Shaping a minibinder against a Brevibacillus DUF4177 domain-containing protein

The surface covered by the binder was a patch of helices and loops on a DUF4177 domain-containing protein from Brevibacillus, where nonpolar side chains lay among charged and polar ones. The binder had 71 residues, folded into three helices. All structures were computed, and every verdict on binding came from assessing those models rather than from measurement.

Target sequence: MEKAIVFYKTRGKDQDEINQRQQTINEFISKKGWQLSKVVHDLEEFNGELLSGDYQYSVLYNTTDIRDFMERTHVYIINIRQGMKIYSAFLNMDITPAHLRKKFGVKLSTNNEDQRKN

Starting binder: SEIERILEESEAEGKVLEEEAEQYDEDDPEDELLALAQQNAVLENMFDRVARITGGNFEVLVRAFERFRNR

In silico complex, binder last:
Amino acid sequence: MEKAIVFYKTRGKDQDEINQRQQTINEFISKKGWQLSKVVHDLEEFNGELLSGDYQYSVLYNTTDIRDFMERTHVYIINIRQGMKIYSAFLNMDITPAHLRKKFGVKLSTNNEDQRKN
Amino acid sequence: SEIERILEESEAEGKVLEEEAEQYDEDDPEDELLALAQQNAVLENMFDRVARITGGNFEVLVRAFERFRNR
């Protein structure tokens, strides 16, 4: 079962807003059939988890969870380097920058896994 | 350096879009898609410019970006 790491901000949100975000993420991950491995609410902690290499997917509630352009770009770069994809549960879509992968020749490990087993 | 200049320009463009996006309704999926598309256009242009200079070397991008963030 493939594992997902989750990030969304809770600062400035009341408990109803937090519960709604968590429910949206739970439903999204359930539809995908992934394991919800961890939820973090601090960006530095999230970046550390991304670098651990323990996950196949990262899931945000929405793009506004990482509003600063350079911080968001950093998360994207880490995800791509780790062979991960990034999703928005609110938009229900893959938000990984496909252009980054194509321009830099970086590919997610999907169809060449057998090369190393031989 | 030319890569640092590209990153500076992209950061400035990104900040303008961040400020404009404050007017969007984050509970409206059409507004969120528009904000995402606008920010991704800046991101993709930045990646194109860096890829051209580096010959598509991902590690050079990663290191330059890390230095830029930590300055």

At the start, binder helix 1 lay against target residues Arg67 to Met70. Helix 2 ran from the target's Phe90 to its Phe104, and helix 3 covered its His74, Ile77 and Arg81. Each round mutated the running best, and the mutations were kept only if predicted binding improved.

Round 1 introduced Glu66Leu and Arg69His into helix 3, and predicted binding was about the same. Both original residues had hydrogen-bonded to target His74. Leu66 only grazed the target, while His69 lay against its Met70, Glu71 and His74. The added packing may have offset the lost hydrogen bonds. The starting design remained the running best.

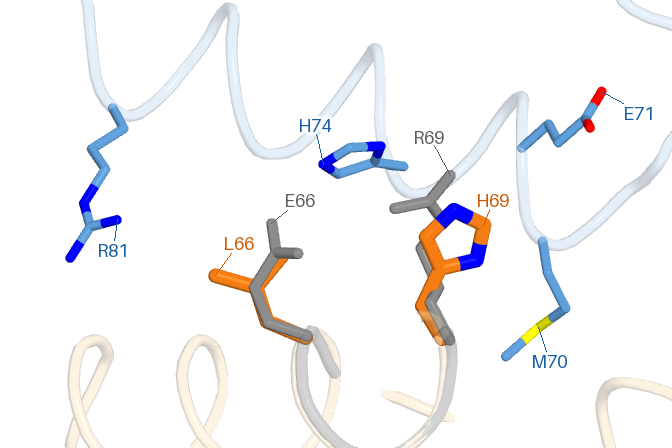
Arg69His and Glu66Leu near target Met70, Glu71, His74 and Arg81, with old side chains gray, new ones orange and target residues blue. Throughout, dashed lines are the polar contacts of just the one model drawn; the discussion ignores those that don't recur across predictions.

Round 2 combined Leu7Phe with Glu44Gln, giving a design more likely to bind, by the model. The contacts did not explain the gain: binder position 7 still only brushed target Met70, and position 44 still rested against target His99. Neither the larger ring nor the removal of a charge could be credited alone, and both mutations were carried forward.

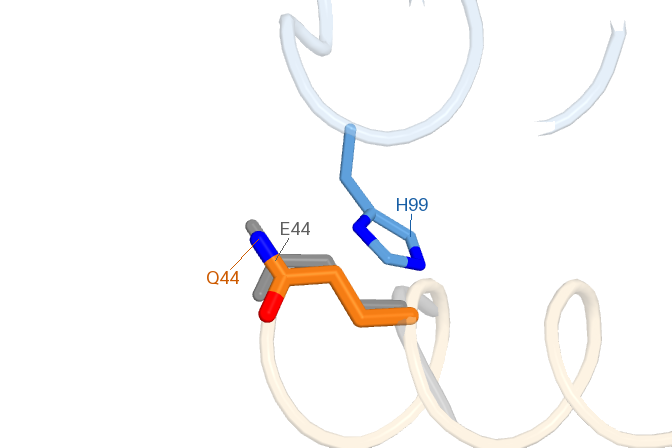
Glu44Gln beside target His99.

Round 3 tried Val42Ile and Asp48Thr in helix 2, leaving predicted binding essentially unchanged. Isoleucine met target Phe69 as valine had. Threonine gave up the aspartate's hydrogen bond to target His99 and salt bridge to target Lys103, which suggested that these links were dispensable here. Neither mutation was kept.

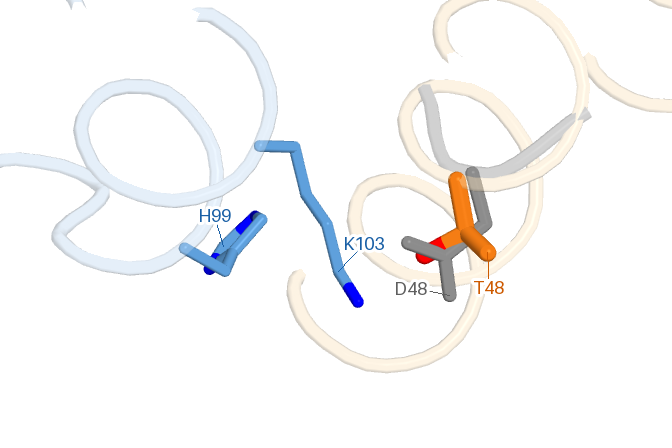
Asp48Thr with target His99 and Lys103.

In round 4, Glu11Tyr and Leu36Asn weakened predicted binding. The tyrosine in helix 1 reached target Phe69 as well as Met70, and the asparagine in helix 2 touched target Thr63 as well as Ile95, but binder Gln39 lost its hydrogen bond to target Arg72. Setting a polar amide against a nonpolar side chain may have cost more than the new contacts returned.

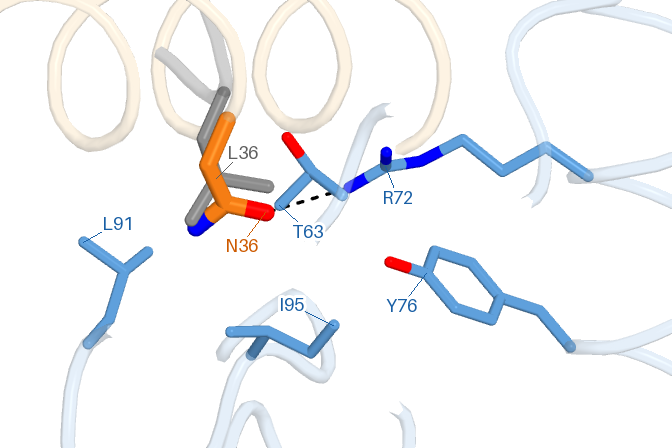
Leu36Asn among target Thr63, Arg72, Tyr76, Leu91 and Ile95.

Round 5 paired Glu18Leu with Arg69Phe, and predicted binding held level. Leu18 kept contact with target Arg67 and removed a negative charge near target Asp68, but could not hydrogen-bond to the backbone of target Phe69. The binder's new phenylalanine traded a hydrogen bond to target His74 for broader packing. Gains and losses plausibly cancelled, and the running best stood.

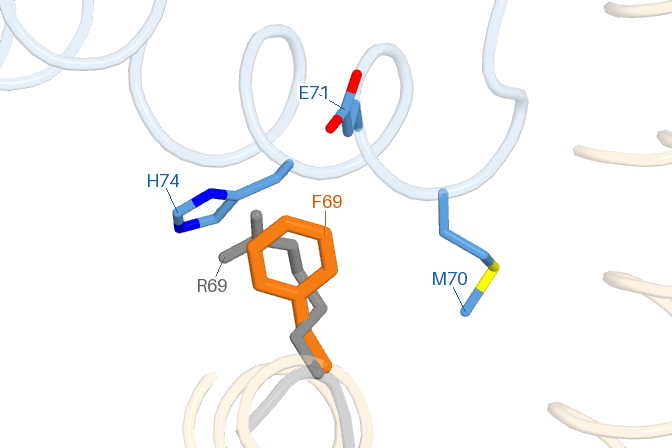
Arg69Phe alongside target Met70, Glu71 and His74.

Round 6 brought Phe65Met and Glu66Arg, and the variant was far less likely to bind, by the model. Binder Phe65 had nestled among target Met70, Thr73, His74 and Ile77, with Glu66 against the same histidine. The variant could not be placed reliably on the target, so there were no new contacts to interpret, and this round could not separate the mutations' effects.

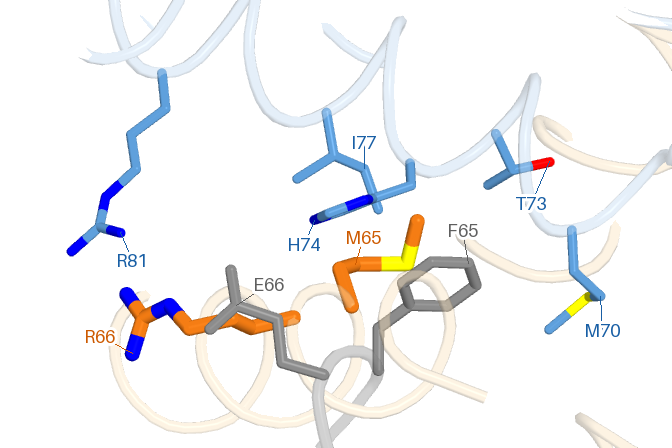
Phe65Met and Glu66Arg laid onto the earlier design's pose, with target Met70, Thr73, His74, Ile77 and Arg81.

With Glu32Phe and Gln39Trp in round 7, predicted binding was weaker. Both rings found partners, Phe32 at target Thr64 and Phe90, and Trp39 at target Phe69 and Arg72. However, the old side chains' hydrogen bonds to target Thr63 and Arg72 disappeared, as did that from binder Glu26 to target Thr64. Aromatic bulk seemed a poor exchange along this partly polar stretch.

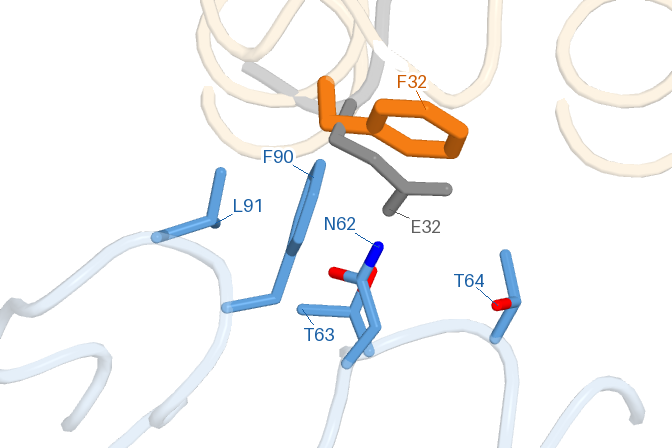
Glu32Phe with target Asn62, Thr63, Thr64, Phe90 and Leu91.

Round 8 tested Glu22Ala alone, which made no appreciable difference to predicted binding. This helix 1 glutamate had scarcely reached target Arg67, and alanine made no consistent contact, so there was apparently little to lose. The mutation was not retained.

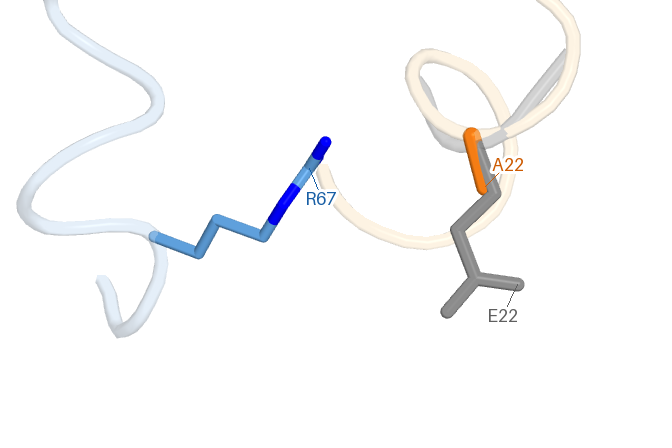
Glu22Ala near target Arg67.

Round 9 made Gln44Arg and Asp48Ser, and predicted binding became much weaker. The old residues had touched target His99, and Asp48 had also paired with target Lys103. Neither replacement held a contact, and the binder sat differently. Since threonine had been tolerated at position 48, the lost salt bridge was an unlikely sole cause; an arginine facing this basic region may have contributed.

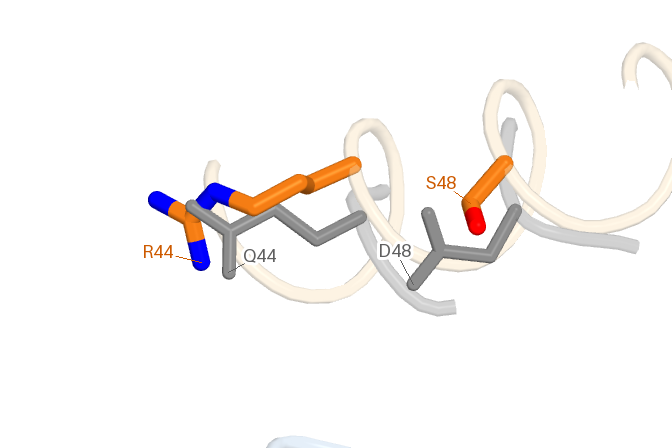
Asp48Ser and Gln44Arg, with the old binder laid onto the new pose.

In round 10, Glu59Tyr left the design far less likely to bind, by the model. The glutamate in helix 3 had formed a salt bridge with target Arg81, which a neutral tyrosine could not reproduce, and no dependable placement emerged for the variant. The charge pair may have helped position the helix, or the ring may have been hard to accommodate.

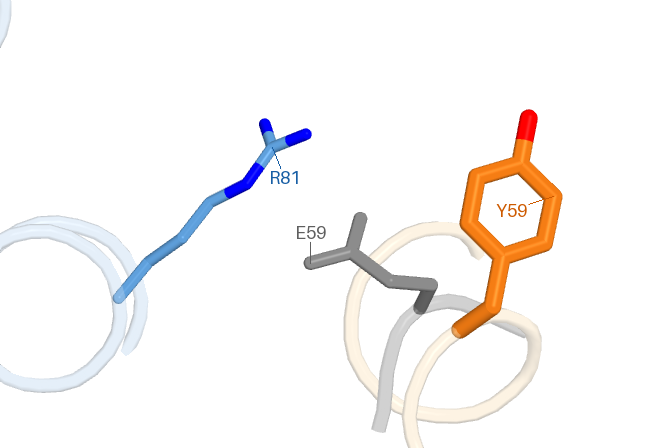
Glu59Tyr laid onto the earlier design's pose, beside target Arg81.

Round 11 tried Phe65Met by itself, and predicted binding was stronger. Methionine touched the same target residues as the ring had, Met70, Thr73, His74 and Ile77, and its flexible chain perhaps fitted them more easily. Elsewhere, binder Met46 gained contact with target Met70, and binder Val50 with target Phe104. The mutation joined the running best. This result pointed to Glu66Arg, alone or in combination, as the difficulty in round 6. Because leucine had been tolerated there, a positive charge near target Arg81 was a plausible cause.

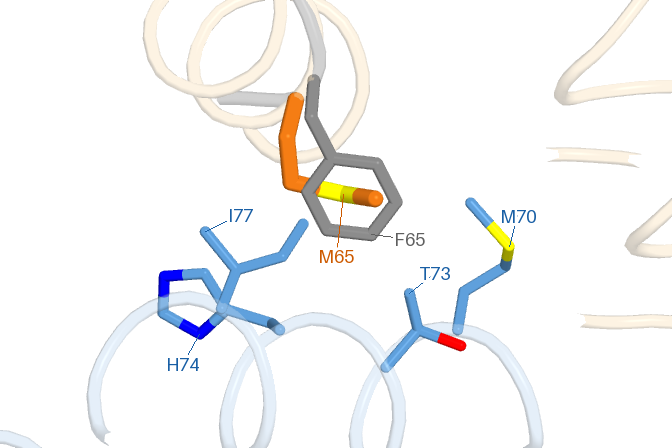
Phe65Met among target Met70, Thr73, His74 and Ile77.

Round 12 introduced Gln39Glu, with predicted binding staying much as it was. Where glutamine had hydrogen-bonded to target Arg72, glutamate formed a salt bridge with it and a hydrogen bond to target Tyr76. Yet binder Leu43, Met46 and Met65 lost some packing, which may have balanced the attractive new chemistry. Gln39 stayed.

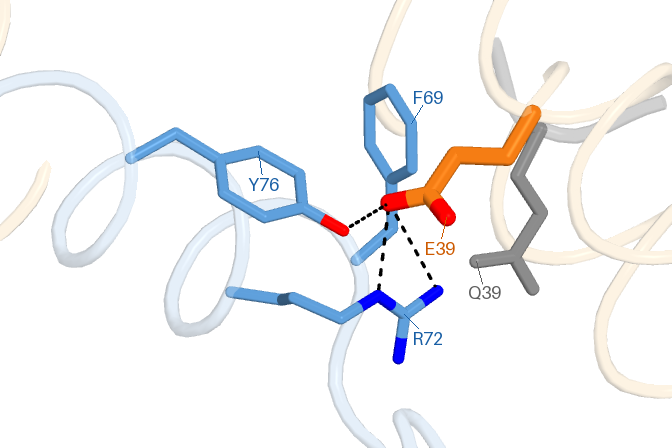
Gln39Glu with target Phe69, Arg72 and Tyr76.

Phe7Ile and Leu36Gln, in round 13, sharply weakened predicted binding. Isoleucine preserved the contact with target Met70, while glutamine pressed against target Thr63, Leu91 and Ile95, which leucine had only skimmed. As in round 4, an amide in largely nonpolar surroundings may have shed water without adequate compensation, although losing the ring at binder position 7 could also have mattered.

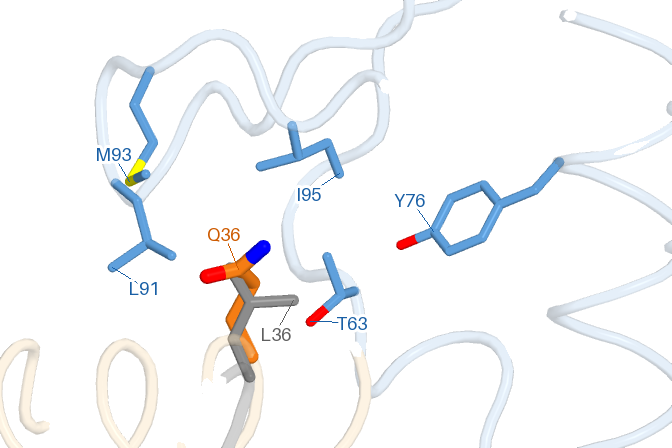
Leu36Gln among target Thr63, Tyr76, Leu91, Met93 and Ile95.

Round 14 combined Glu11Gln and Val62Ser, and the design was more likely to bind, by the model. Gln11 stayed against target Met70 without placing a negative charge near target Asp68. Ser62 hydrogen-bonded to target Arg81, which valine had merely leaned on. The pose also shifted, bringing binder Leu36 onto target Leu100 and Phe104, and binder Ala37 onto that same phenylalanine. Less repulsion, the hydrogen bond and the repacking could each have helped. Both mutations were carried forward.

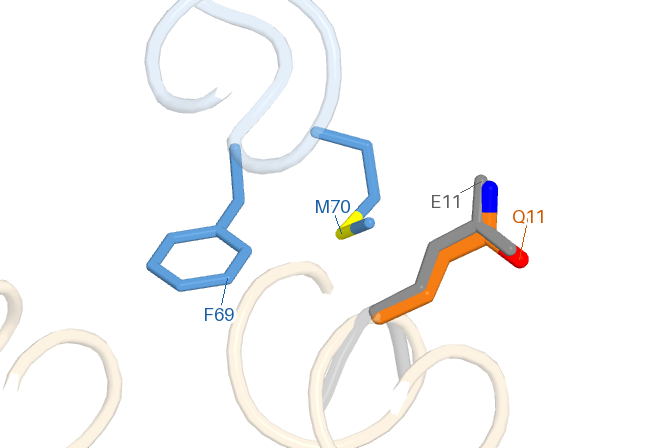
Glu11Gln near target Phe69 and Met70, with the old binder laid onto the new pose.

Round 15 made Glu26Ile and Val42Thr, and predicted binding weakened. From a binder loop, Glu26 had hydrogen-bonded to target Thr64 and formed a salt bridge with target Arg67; isoleucine could do neither. Thr42 still met target Phe69, though with a more polar side chain. The packing recently gained by binder Leu36 and Ala37 also vanished, so the cost may have spread beyond the mutated sites.

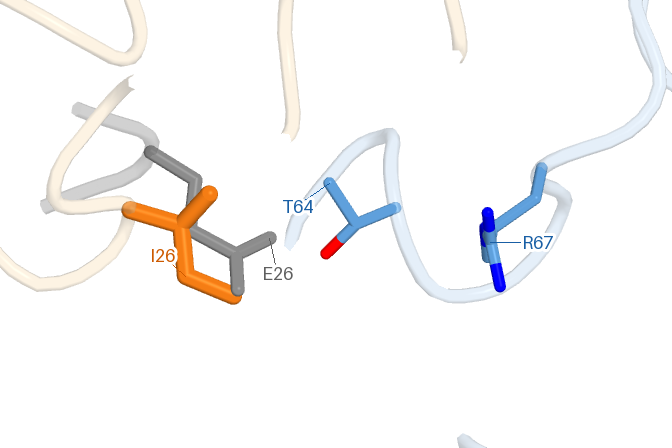
Glu26Ile beside target Thr64 and Arg67.

After Glu18Asp and Gln39Arg in round 16, the design was less likely to bind, by the model. Asp18 retained the hydrogen bond to the backbone of target Phe69 and added a salt bridge to target Arg72. Arg39, however, put a positive charge against that same arginine. This repulsion, together with lost packing at binder Leu36 and Ala37, probably outweighed the new pairing.

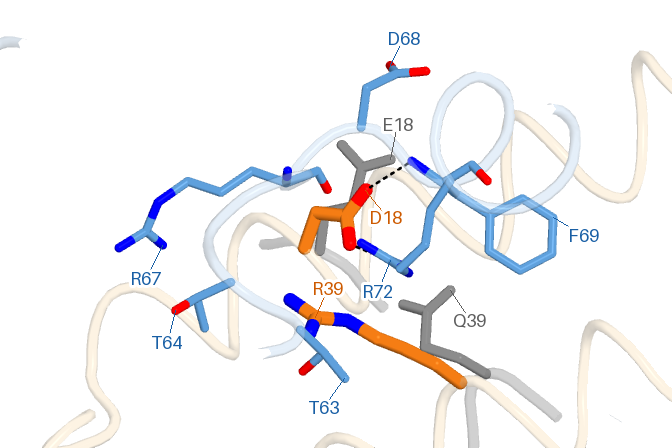
Glu18Asp and Gln39Arg around target Arg67, Asp68, Phe69 and Arg72.

Round 17 tested Phe7Tyr, and predicted binding was far weaker. Either ring lay against target Met70, so the local contacts did not explain so large an effect. The added hydroxyl may have disturbed how the helices sat: binder Leu36 and Asn40 both lost contact with target Phe104, even as binder Glu59 gained a salt bridge to target Arg81.

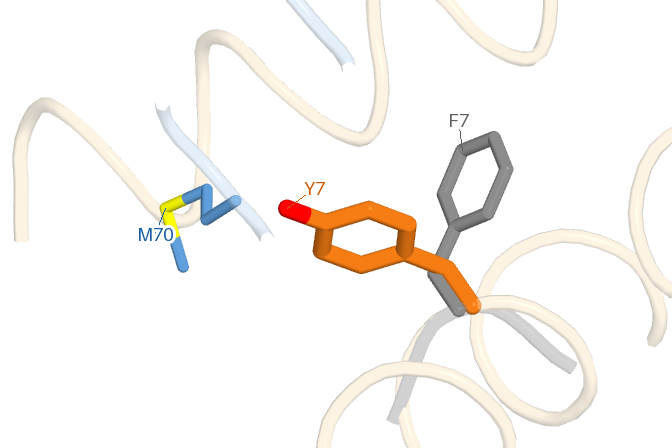
Phe7Tyr beside target Met70.

Round 18 paired Glu18Arg with Phe68Gly, making the design much less likely to bind, by the model. Arg18 hydrogen-bonded to the target backbone at Arg67 instead of Phe69. Glycine left nothing to replace the ring against target Met70, and it also tends to destabilize helices. Binder Leu36 and Asn40 again parted from target Phe104. Either mutation could have been responsible.

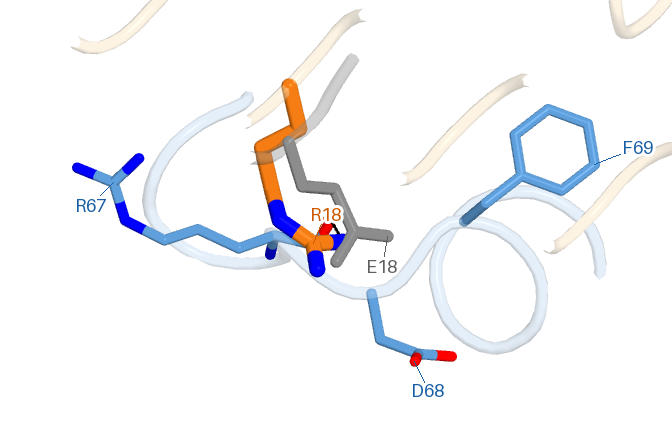
Glu18Arg with target Arg67, Asp68 and Phe69.

In round 19, Glu26Ala and Arg69Lys gave weaker predicted binding. Alanine, like isoleucine before it, lost the links to target Thr64 and Arg67. Lysine kept the hydrogen bond to target His74, but not the salt bridges that the longer, forked arginine had by then formed with target Glu44 and Glu71. Lost charge pairing at either site was a reasonable explanation.

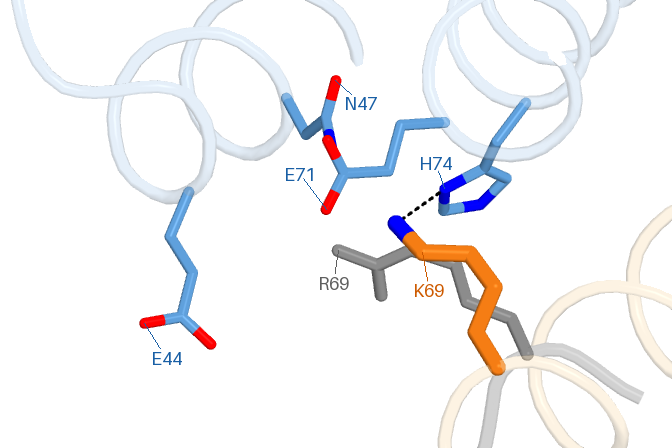
Arg69Lys near target Glu44, Asn47, Glu71 and His74.

The best design overall was therefore that of round 14, carrying Leu7Phe, Glu11Gln, Glu44Gln, Val62Ser and Phe65Met. Its predicted binding was far stronger than that of the starting design, and its interface was modelled with confidence.

Final binder: SEIERIFEESQAEGKVLEEEAEQYDEDDPEDELLALAQQNAVLQNMFDRVARITGGNFEVLSRAMERFRNR

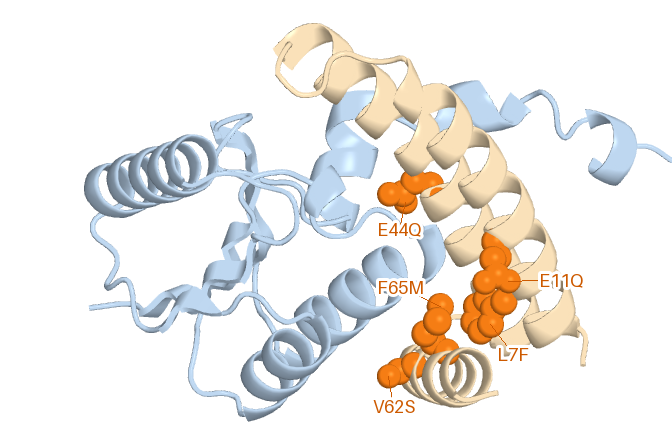
The whole final complex, with the target pale blue, the binder pale orange and the side chains that differ from the start as orange spheres.

Against this target, the predictions favored a nonpolar core. Binder Phe7, Met65 and Phe68 gathered around target Met70, with methionine preferred to phenylalanine at position 65. Binder Leu36 covered target Leu100 and Phe104. Binder Leu43, Phe47 and Phe58, which were never varied, extended the core across target Phe69, Tyr76, Ile77, Ile80 and Pro97.

Around that core, they favored polar side chains matched to their neighbors: neutral Gln11 near target Asp68, acidic Glu26 at target Thr64 and Arg67, Glu32 at target Asn62, small Ser62 at target Arg81, and Arg69 between target Glu44 and Glu71. In the final pose, binder Gln44 and Asp48 both engaged target Arg101.

The clearest things to avoid were tyrosines at binder positions 7 and 59, each tested alone. With less certainty, since the mutations came in pairs, the predictions also disfavored arginine at 18, 39, 44 or 66, amides at 36, large rings at 32 and 39, nonpolar residues at 26, and glycine at 68.